A surface crowded with arginine and lysine asks a binder to accommodate positive charge while replacing the water around exposed polar groups. This site on a BON domain-containing protein from Burkholderiaceae posed that problem for a 65-residue minibinder.

Target sequence: MMLGLACVVAIPLSAHAQSSSPVTAASVAAPGVDSKAADRALRKDVVRALTRTKGLNSTRITVRVKEGAVTLEGSVPEQAEVDLATQAAQSVSGVTSVKNTLAIFGLSGNQ

Starting binder: SNYMSEAEYFRLIEKGRKIIEKKLKGAPQEKLQFYFFKFQDTVEDNDKITEKDVEEIVDKIIKNA

Predicted starting complex, target first:
């Protein structure tokens, strides 16, 4: 019982629409953005994350971003806030590394 | 990649922070941070800034806001 002949249809249907698509998504970032502009935007995002972090006094923290690498310097009142600041900065999309050089500024032994 | 040294950068930044806090005493933290960011951008864009220039730069930023 033969079913059929295999009709091979090789066809190039022309092509304008093959929905080969895409993928997606991922790359909607704006390519061609200057690295300093990207660093400034990332710094704003990091500072926003710090200021919304509960229990973290960010008023004496300086954030520097250099090619996606974040450096935190300045001071916070407690050691727990050093860890919070690092965690908040790491949570920001686009950060490649965080260097924490924060000091504890109320060093009189209240700890 | 034309960045001043890290120590010089943070020293200028701390001086600018103190001047901003003095001149805007009592302002909300969000406003202090806004001016502080503009100051940081200025320092990063010009590696010839010295400590004596800091107050002038802060005054310009505040005036333009």
């Amino acid at each position: 019982m033969m079913l059929g002949l295999a009709c091979v249809v090789a066809i190039p249907l022309s092509a304008h629409a093959q929905s080969s698509s895409p993928v997606t998504a991922a790359s909607v970032a704006a390519p061609g953005v200057d690295s300093k502009a990207a660093d400034r935007a990332l710094r704003k995002d990091v500072v926003r994350a710090l200021t919304r972090t509960k229990g973290l006094n960010s008023t004496r923290i300086t954030v520097r971003v250099k090619e996606g690498a974040v450096t935190l310097e300045g001071s916070v009142p407690e050691q727990a806030e050093v860890d919070l600041a690092t965690q908040a900065a790491q949570s920001v999309s686009g950060v490649t590394s965080v260097k924490n050089t924060l000091a504890i500024f109320g060093l009189s032994g209240n700890q | 990649s034309n960045y001043m040294s890290e120590a010089e950068y943070f020293r200028l930044i701390e001086k600018g922070r103190k001047i901003i806090e003095k001149k805007l005493k009592g302002a909300p933290q969000e406003k202090l941070q806004f001016y502080f960011f503009k100051f940081q951008d200025t320092v990063e864009d010009n590696d010839k800034i010295t400590e004596k220039d800091v107050e002038e730069i802060v005054d310009k930023i505040i005036k333009n806001a």

Each variant was built from the best design so far, the parent. All structures and effects on binding were computed, and none was tested experimentally.

## Variant 1

The swaps were Tyr9 to Leu, Arg17 to Tyr and Asp45 to Trp. Tyr9 had rested against target Arg64, Arg17 had hydrogen-bonded to target Thr59 and Thr62, and Asp45 had paired with target Arg40. The swaps reduced predicted affinity. No reliable pose emerged, so the cause remained uncertain.

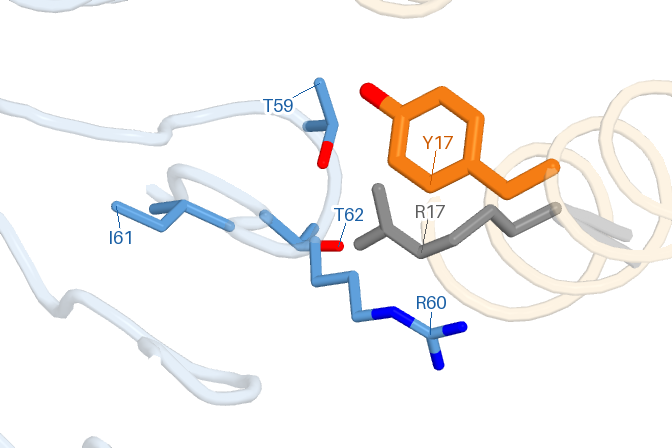
Arg17 to Tyr near target Thr59 and Thr62, with the old side chain gray, the new orange and target residues blue. In every panel, a dashed line is a polar contact in that particular model; a bond that most other predictions lack is treated as absent in the text.

## Variant 2

This variant combined Glu14 to Asp, Gln40 to Tyr and Glu44 to Ala. Glu14 had lacked steady contact, Gln40 had bonded to target Val63's backbone, and Glu44 had engaged target Lys36 and Arg43. The model made it a looser partner. Its placement was unreliable, leaving lost polar contacts only a possible explanation.

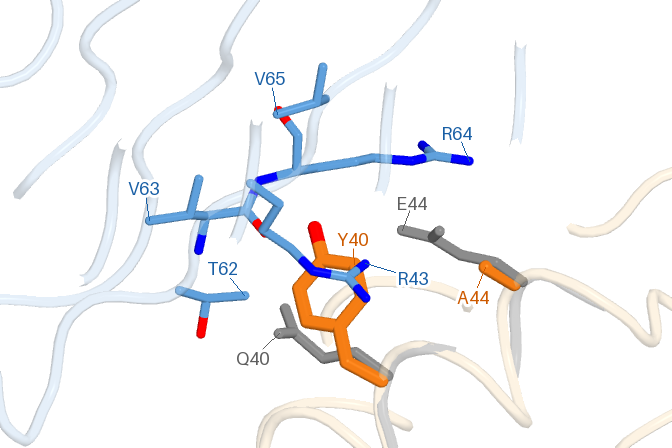
Gln40 to Tyr and Glu44 to Ala, overlaid on the parent's pose near target Arg43 and Val63.

## Variant 3

Ile13 to Val shortened a contact with target Thr62, and Glu14 to Arg reversed an unpaired charge. Bearing both, the binder was predicted to bind far more strongly and became the parent. The pose shifted: Arg14 formed a salt bridge with target Glu73, Val13 only grazed Thr62, and binder Glu6 and Arg17 gained hydrogen bonds. Complementing Glu73 plausibly helped, although neither swap was isolated.

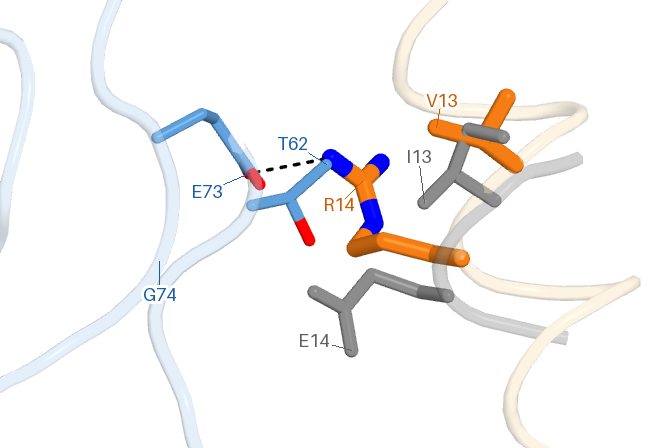
Ile13 to Val and Glu14 to Arg near target Thr62 and Glu73.

## Variant 4

Ile20 to Val and Gln29 to Asn changed residues without steady target contacts. With these, the binder was expected to bind less avidly. Asn29 brushed target Thr59, while binder Phe37 lost target Arg43 and binder Asp45 lost target Lys36, suggesting an indirect cost.

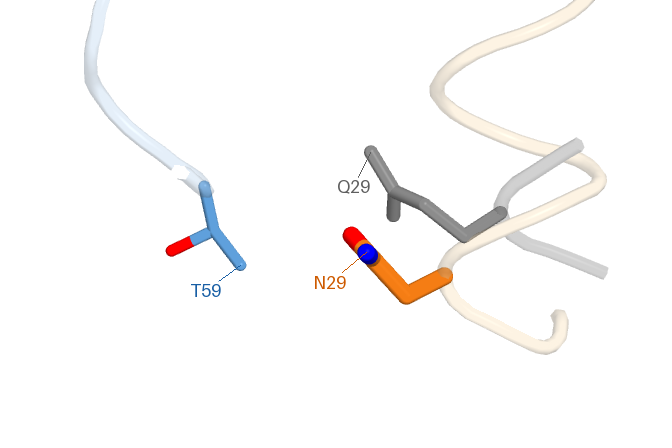
Gln29 to Asn near target Thr59.

## Variant 5

Gln33 to His accompanied Phe37 to Met. Gln33 had grazed target Val47, and Phe37 had covered target Arg43, Lys44 and Val47. The pair lowered computed affinity. His33 settled against Val47, but Met37 missed Arg43 and binder Asp45 lost its bridge to target Lys36, perhaps outweighing that gain.

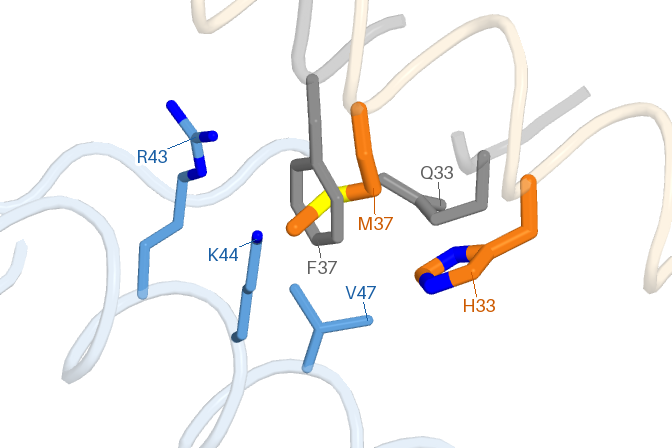
Gln33 to His and Phe37 to Met near target Arg43, Lys44 and Val47.

## Variant 6

Gln29 to Asn came with Phe36 to Val. Only Phe36 had touched the target steadily, at Thr62. The result was a tighter predicted partner and the new parent. Val36 gave up that contact, Asn29 brushed target Thr59, and binder Glu6 gained packing against target Thr71. Since Asn29 also appeared in variant 4, the accompanying swaps probably made the difference.

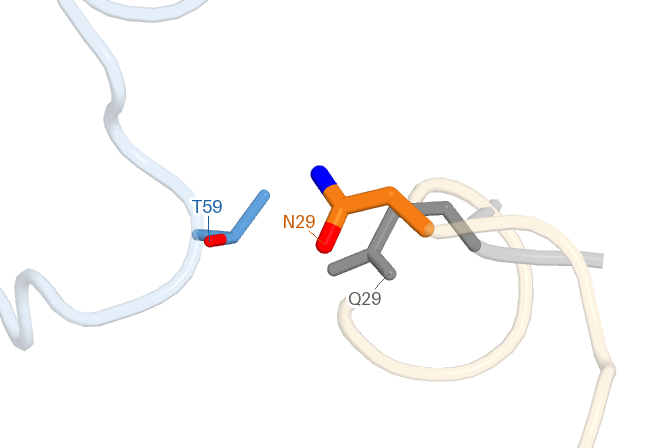
Gln29 to Asn beside target Thr59.

## Variant 7

The swaps were Val13 to His, Arg17 to Thr and Asp41 to Trp. Val13 had touched target Thr62, Arg17 had bonded to target Thr59, Ile61 and Thr62, and Asp41 had bridged target Arg40 and Arg43. Bearing these swaps, the modeled binder bound far less strongly. All three replacements made packing contacts, which apparently could not repay the lost hydrogen bonds and salt bridges.

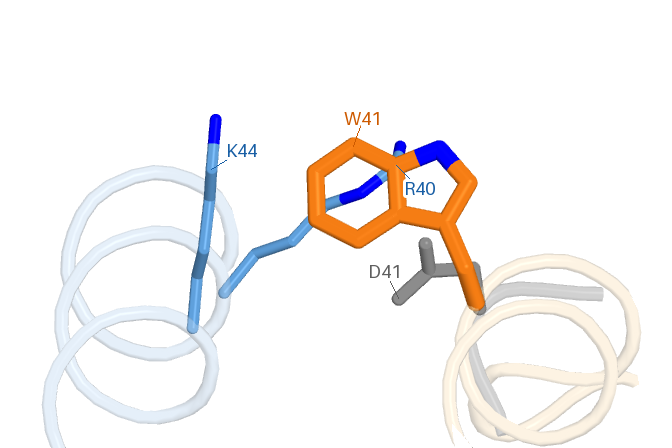
Asp41 to Trp near target Arg40 and Lys44, with the parent overlaid on the new pose.

## Variant 8

Glu6 to Arg accompanied Glu44 to Asp. Glu6 had engaged target Thr71 and Lys99, and Glu44 had bridged target Arg40 and Arg43. With both swaps, the binder was expected to bind much less avidly. Arg6 put positive charge beside Lys99, and the shorter Asp44 lost Arg40. Repulsion and reduced reach may both have contributed.

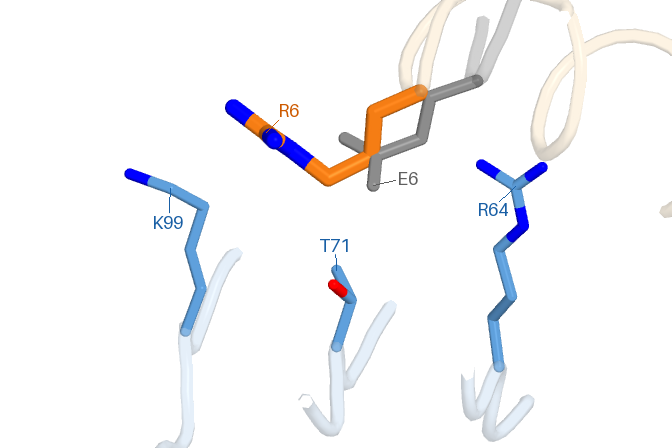
Glu6 to Arg near target Arg64, Thr71 and Lys99.

## Variant 9

Val13 to Ile, Arg14 to Glu and Phe37 to Asn altered contacts with target Thr62, Glu73 and the Val47 patch, respectively. The swaps reduced predicted affinity. Ile13 still met Thr62, but Glu14 went unpaired and Asn37 traded packing for a backbone hydrogen bond with target Arg43. Either loss could have been responsible.

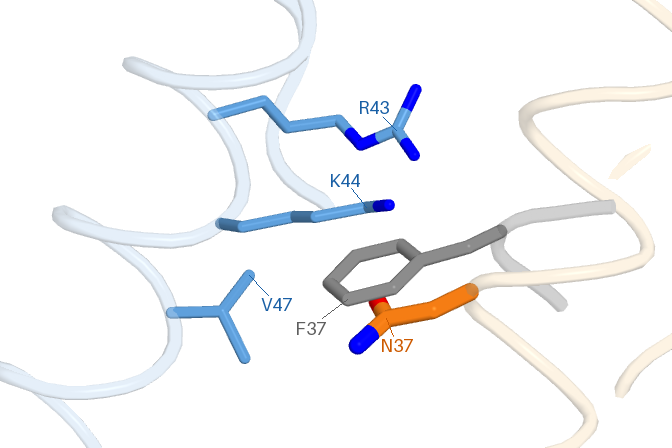
Phe37 to Asn near target Arg43, Lys44 and Val47.

## Variant 10

Lys25 to Pro, at a noncontacting loop position, joined Gln33 to His and Phe37 to Met. Gln33 and Phe37 had shared target Val47, with Phe37 also covering Arg43 and Lys44. This modeled as a tighter partner and became the parent. His33 and Met37 retained Val47, while His33 and binder Asn29 hydrogen-bonded to target Ser58. Given variant 5, the rigid proline or the inherited Asn29 and Val36 may have helped position them.

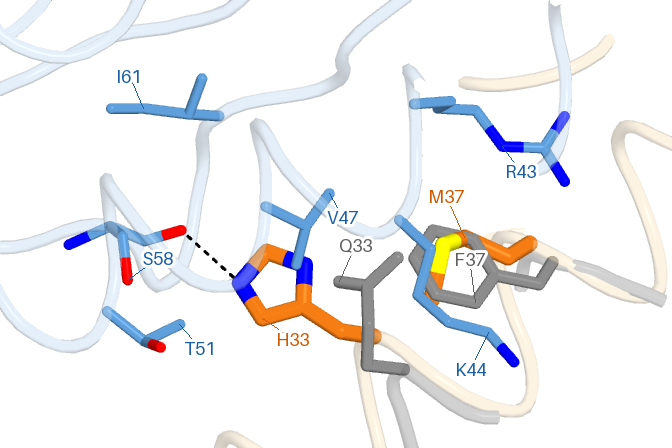
Gln33 to His and Phe37 to Met near target Arg43, Val47 and Ser58.

## Variant 11

Tyr9 to Arg replaced a ring lying against target Arg64, and Arg17 to Tyr replaced the hydrogen-bond partner of target Thr59, Ile61 and Thr62. Bearing both, the binder was predicted to bind far less strongly. Arg9 sat near Arg64, probably repelling it, and Tyr17, with fewer donors than arginine, held only Thr59.

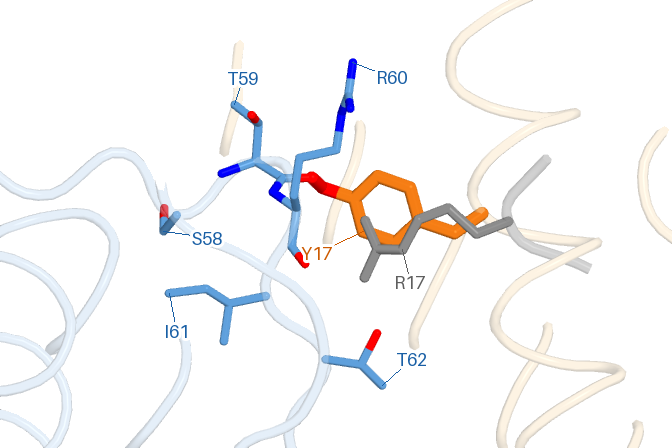
Arg17 to Tyr near target Thr59, Ile61 and Thr62.

## Variant 12

The swaps were Glu6 to Tyr, Asn29 to Tyr and His33 to Tyr. Glu6 had engaged target Thr71 and Lys99, and the others had bonded to target Ser58. With three new tyrosines, the binder was expected to bind much less avidly. The rings touched the target but reproduced none of those polar bonds, the likely cost.

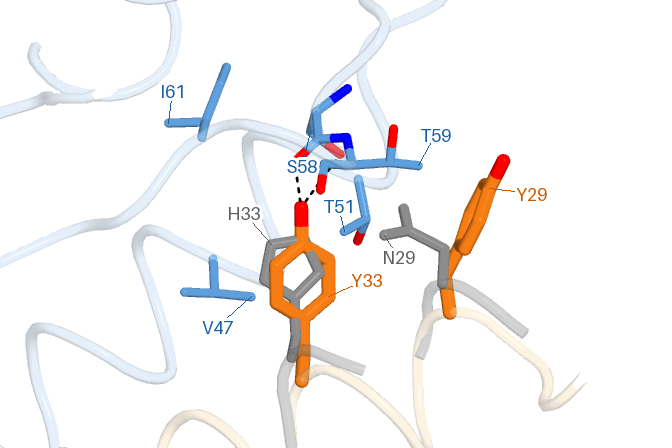
Asn29 to Tyr and His33 to Tyr near target Val47, Ser58 and Thr59.

## Variant 13

This variant combined Asn29 to Asp, Phe34 to Arg and Met37 to Gln. Asn29 had bonded to target Ser58, Met37 had covered target Arg43 and Val47, and Phe34 had lacked steady contact. The swaps were roughly neutral for predicted affinity and were not kept. Asp29 paired with target Arg60, possibly offsetting Gln37's scant packing and two hydrogen bonds lost by binder Arg17.

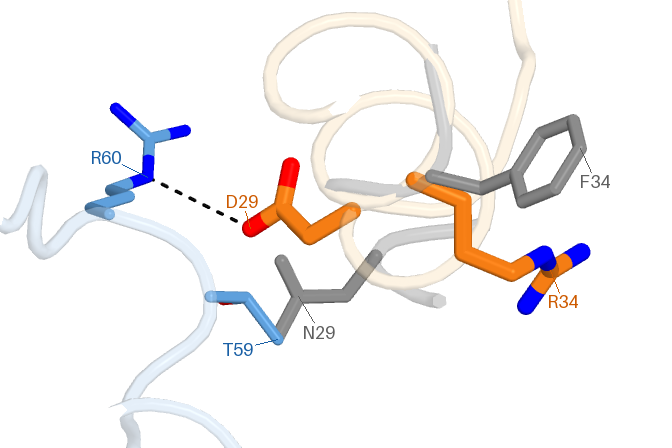
Asn29 to Asp and Phe34 to Arg with target Thr59 and Arg60, the parent overlaid on the new pose.

## Variant 14

Tyr9 to Asp, Met37 to Asn and Gln40 to Tyr replaced the respective partners of target Arg64, the Val47 patch and Val63's backbone. Bearing these, the modeled binder bound far less strongly. Asn37 bonded to target Arg43 and Tyr40 to Arg64, but Asp9 scarcely reached Arg64 despite its opposite charge. Lost packing, the lost backbone bond and binder Glu6's separation from target Lys99 probably outweighed the gains.

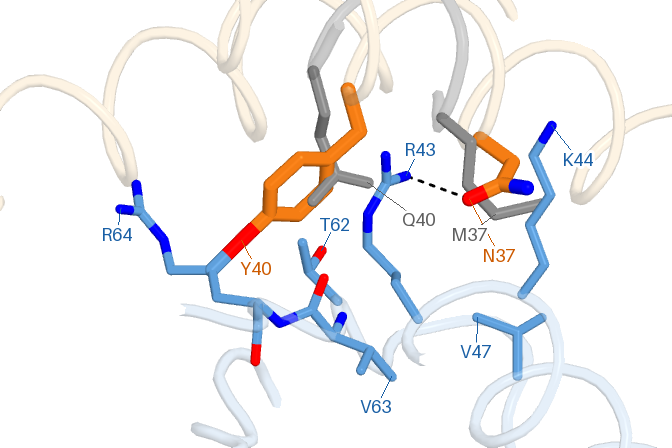
Met37 to Asn and Gln40 to Tyr near target Arg43, Val47, Val63 and Arg64.

## Variant 15

Glu21 to Met and Phe34 to Glu changed residues with no lasting target contact. With both, the binder was expected to bind more avidly and became the parent. Met21 skimmed target Thr59 and Arg60, while Glu34 remained unengaged. Binder Asn29 and His33 added hydrogen bonds to target Thr59 and Ser58, respectively, suggesting a better fit against that loop.

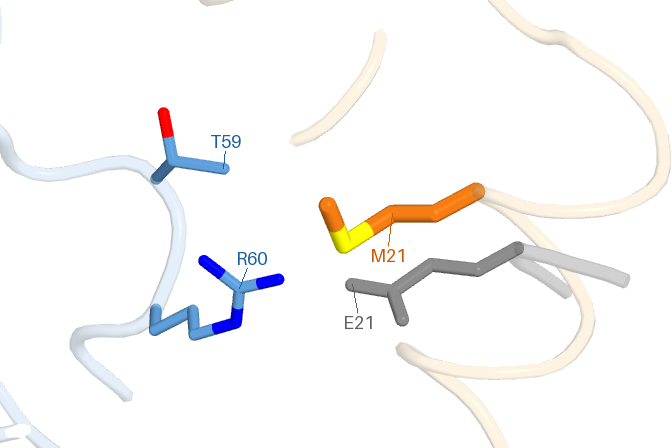
Glu21 to Met near target Thr59 and Arg60.

## Variant 16

Lys18 to Glu and Ile49 to Thr altered noncontacting helix and loop positions. The swaps left predicted affinity about unchanged and were dropped. Neither new residue engaged the target, which probably explained this, although binder Gln40 lost packing against target Arg43.

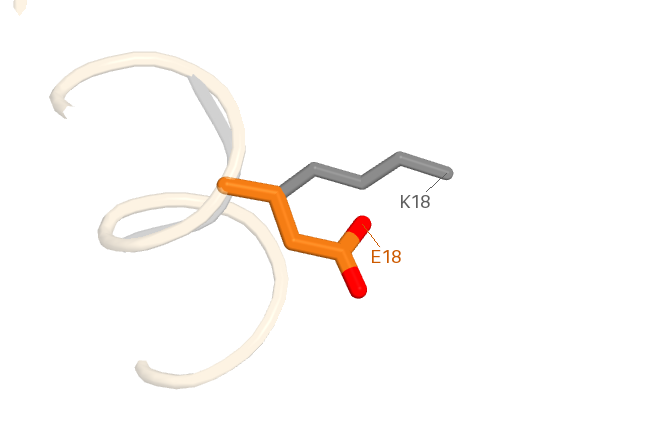
Lys18 to Glu, with the parent overlaid on the new pose.

## Variant 17

Tyr3 to His and Lys38 to Gly replaced residues lacking steady target contacts. The model gave an essentially unchanged partner, and the parent stayed. Both replacements remained out of contact, consistent with little role at the interface.

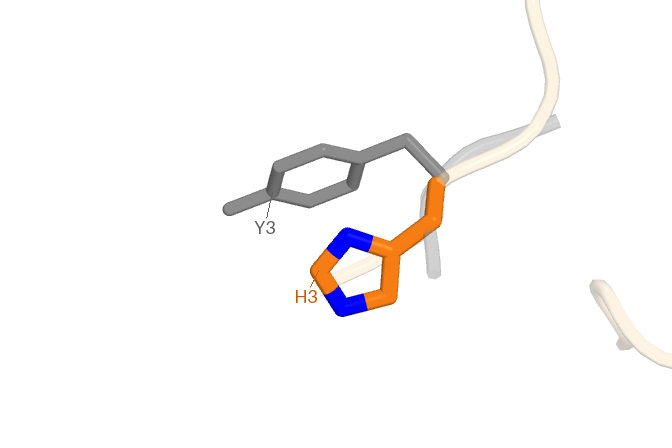
Tyr3 to His in the binder.

## What the predictions favored

The best design was variant 15, with predicted binding far stronger than the starting binder's. It carried Ile13 to Val, Glu14 to Arg, Glu21 to Met, Lys25 to Pro, Gln29 to Asn, Gln33 to His, Phe34 to Glu, Phe36 to Val and Phe37 to Met.

Final binder: SNYMSEAEYFRLVRKGRKIIMKKLPGAPNEKLHEYVMKFQDTVEDNDKITEKDVEEIVDKIIKNA

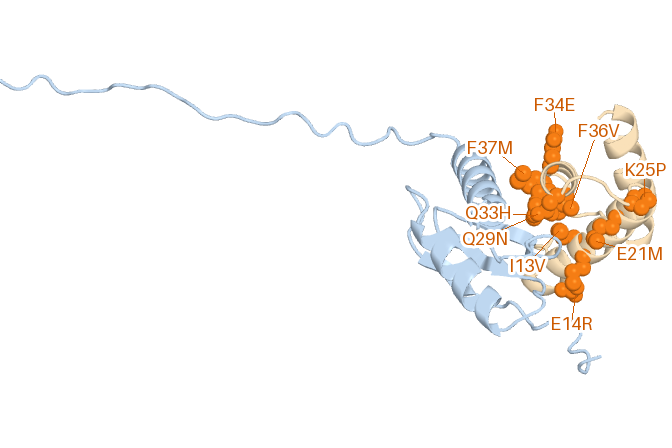
The final complex, with the target pale blue, the binder pale orange and changed side chains as orange spheres.

Although grouped swaps left individual contributions uncertain, the predictions favored locally matched charges. On the binder's second helix, acidic Asp41, Glu44 and Asp45 faced the target's Lys36, Arg40 and Arg43 cluster. On the first, Glu6 paired with target Lys99 and Arg14 with target Glu73.

They also favored well-placed hydrogen bonds: binder Arg17 to target Thr59, Ile61 and Thr62, binder Gln40 to target Val63's backbone, and binder Asn29 and His33 to the target's Ser58 loop. Binder Tyr9, Phe10 and Val13 supplied aromatic and aliphatic packing over the target's strands, while nonpolar Met37 covered target Val47.

The models argued against positive charge beside target Lys99 or Arg64, short polar residues at binder positions 9 and 37, and bulky rings in place of side chains already forming salt bridges or hydrogen bonds.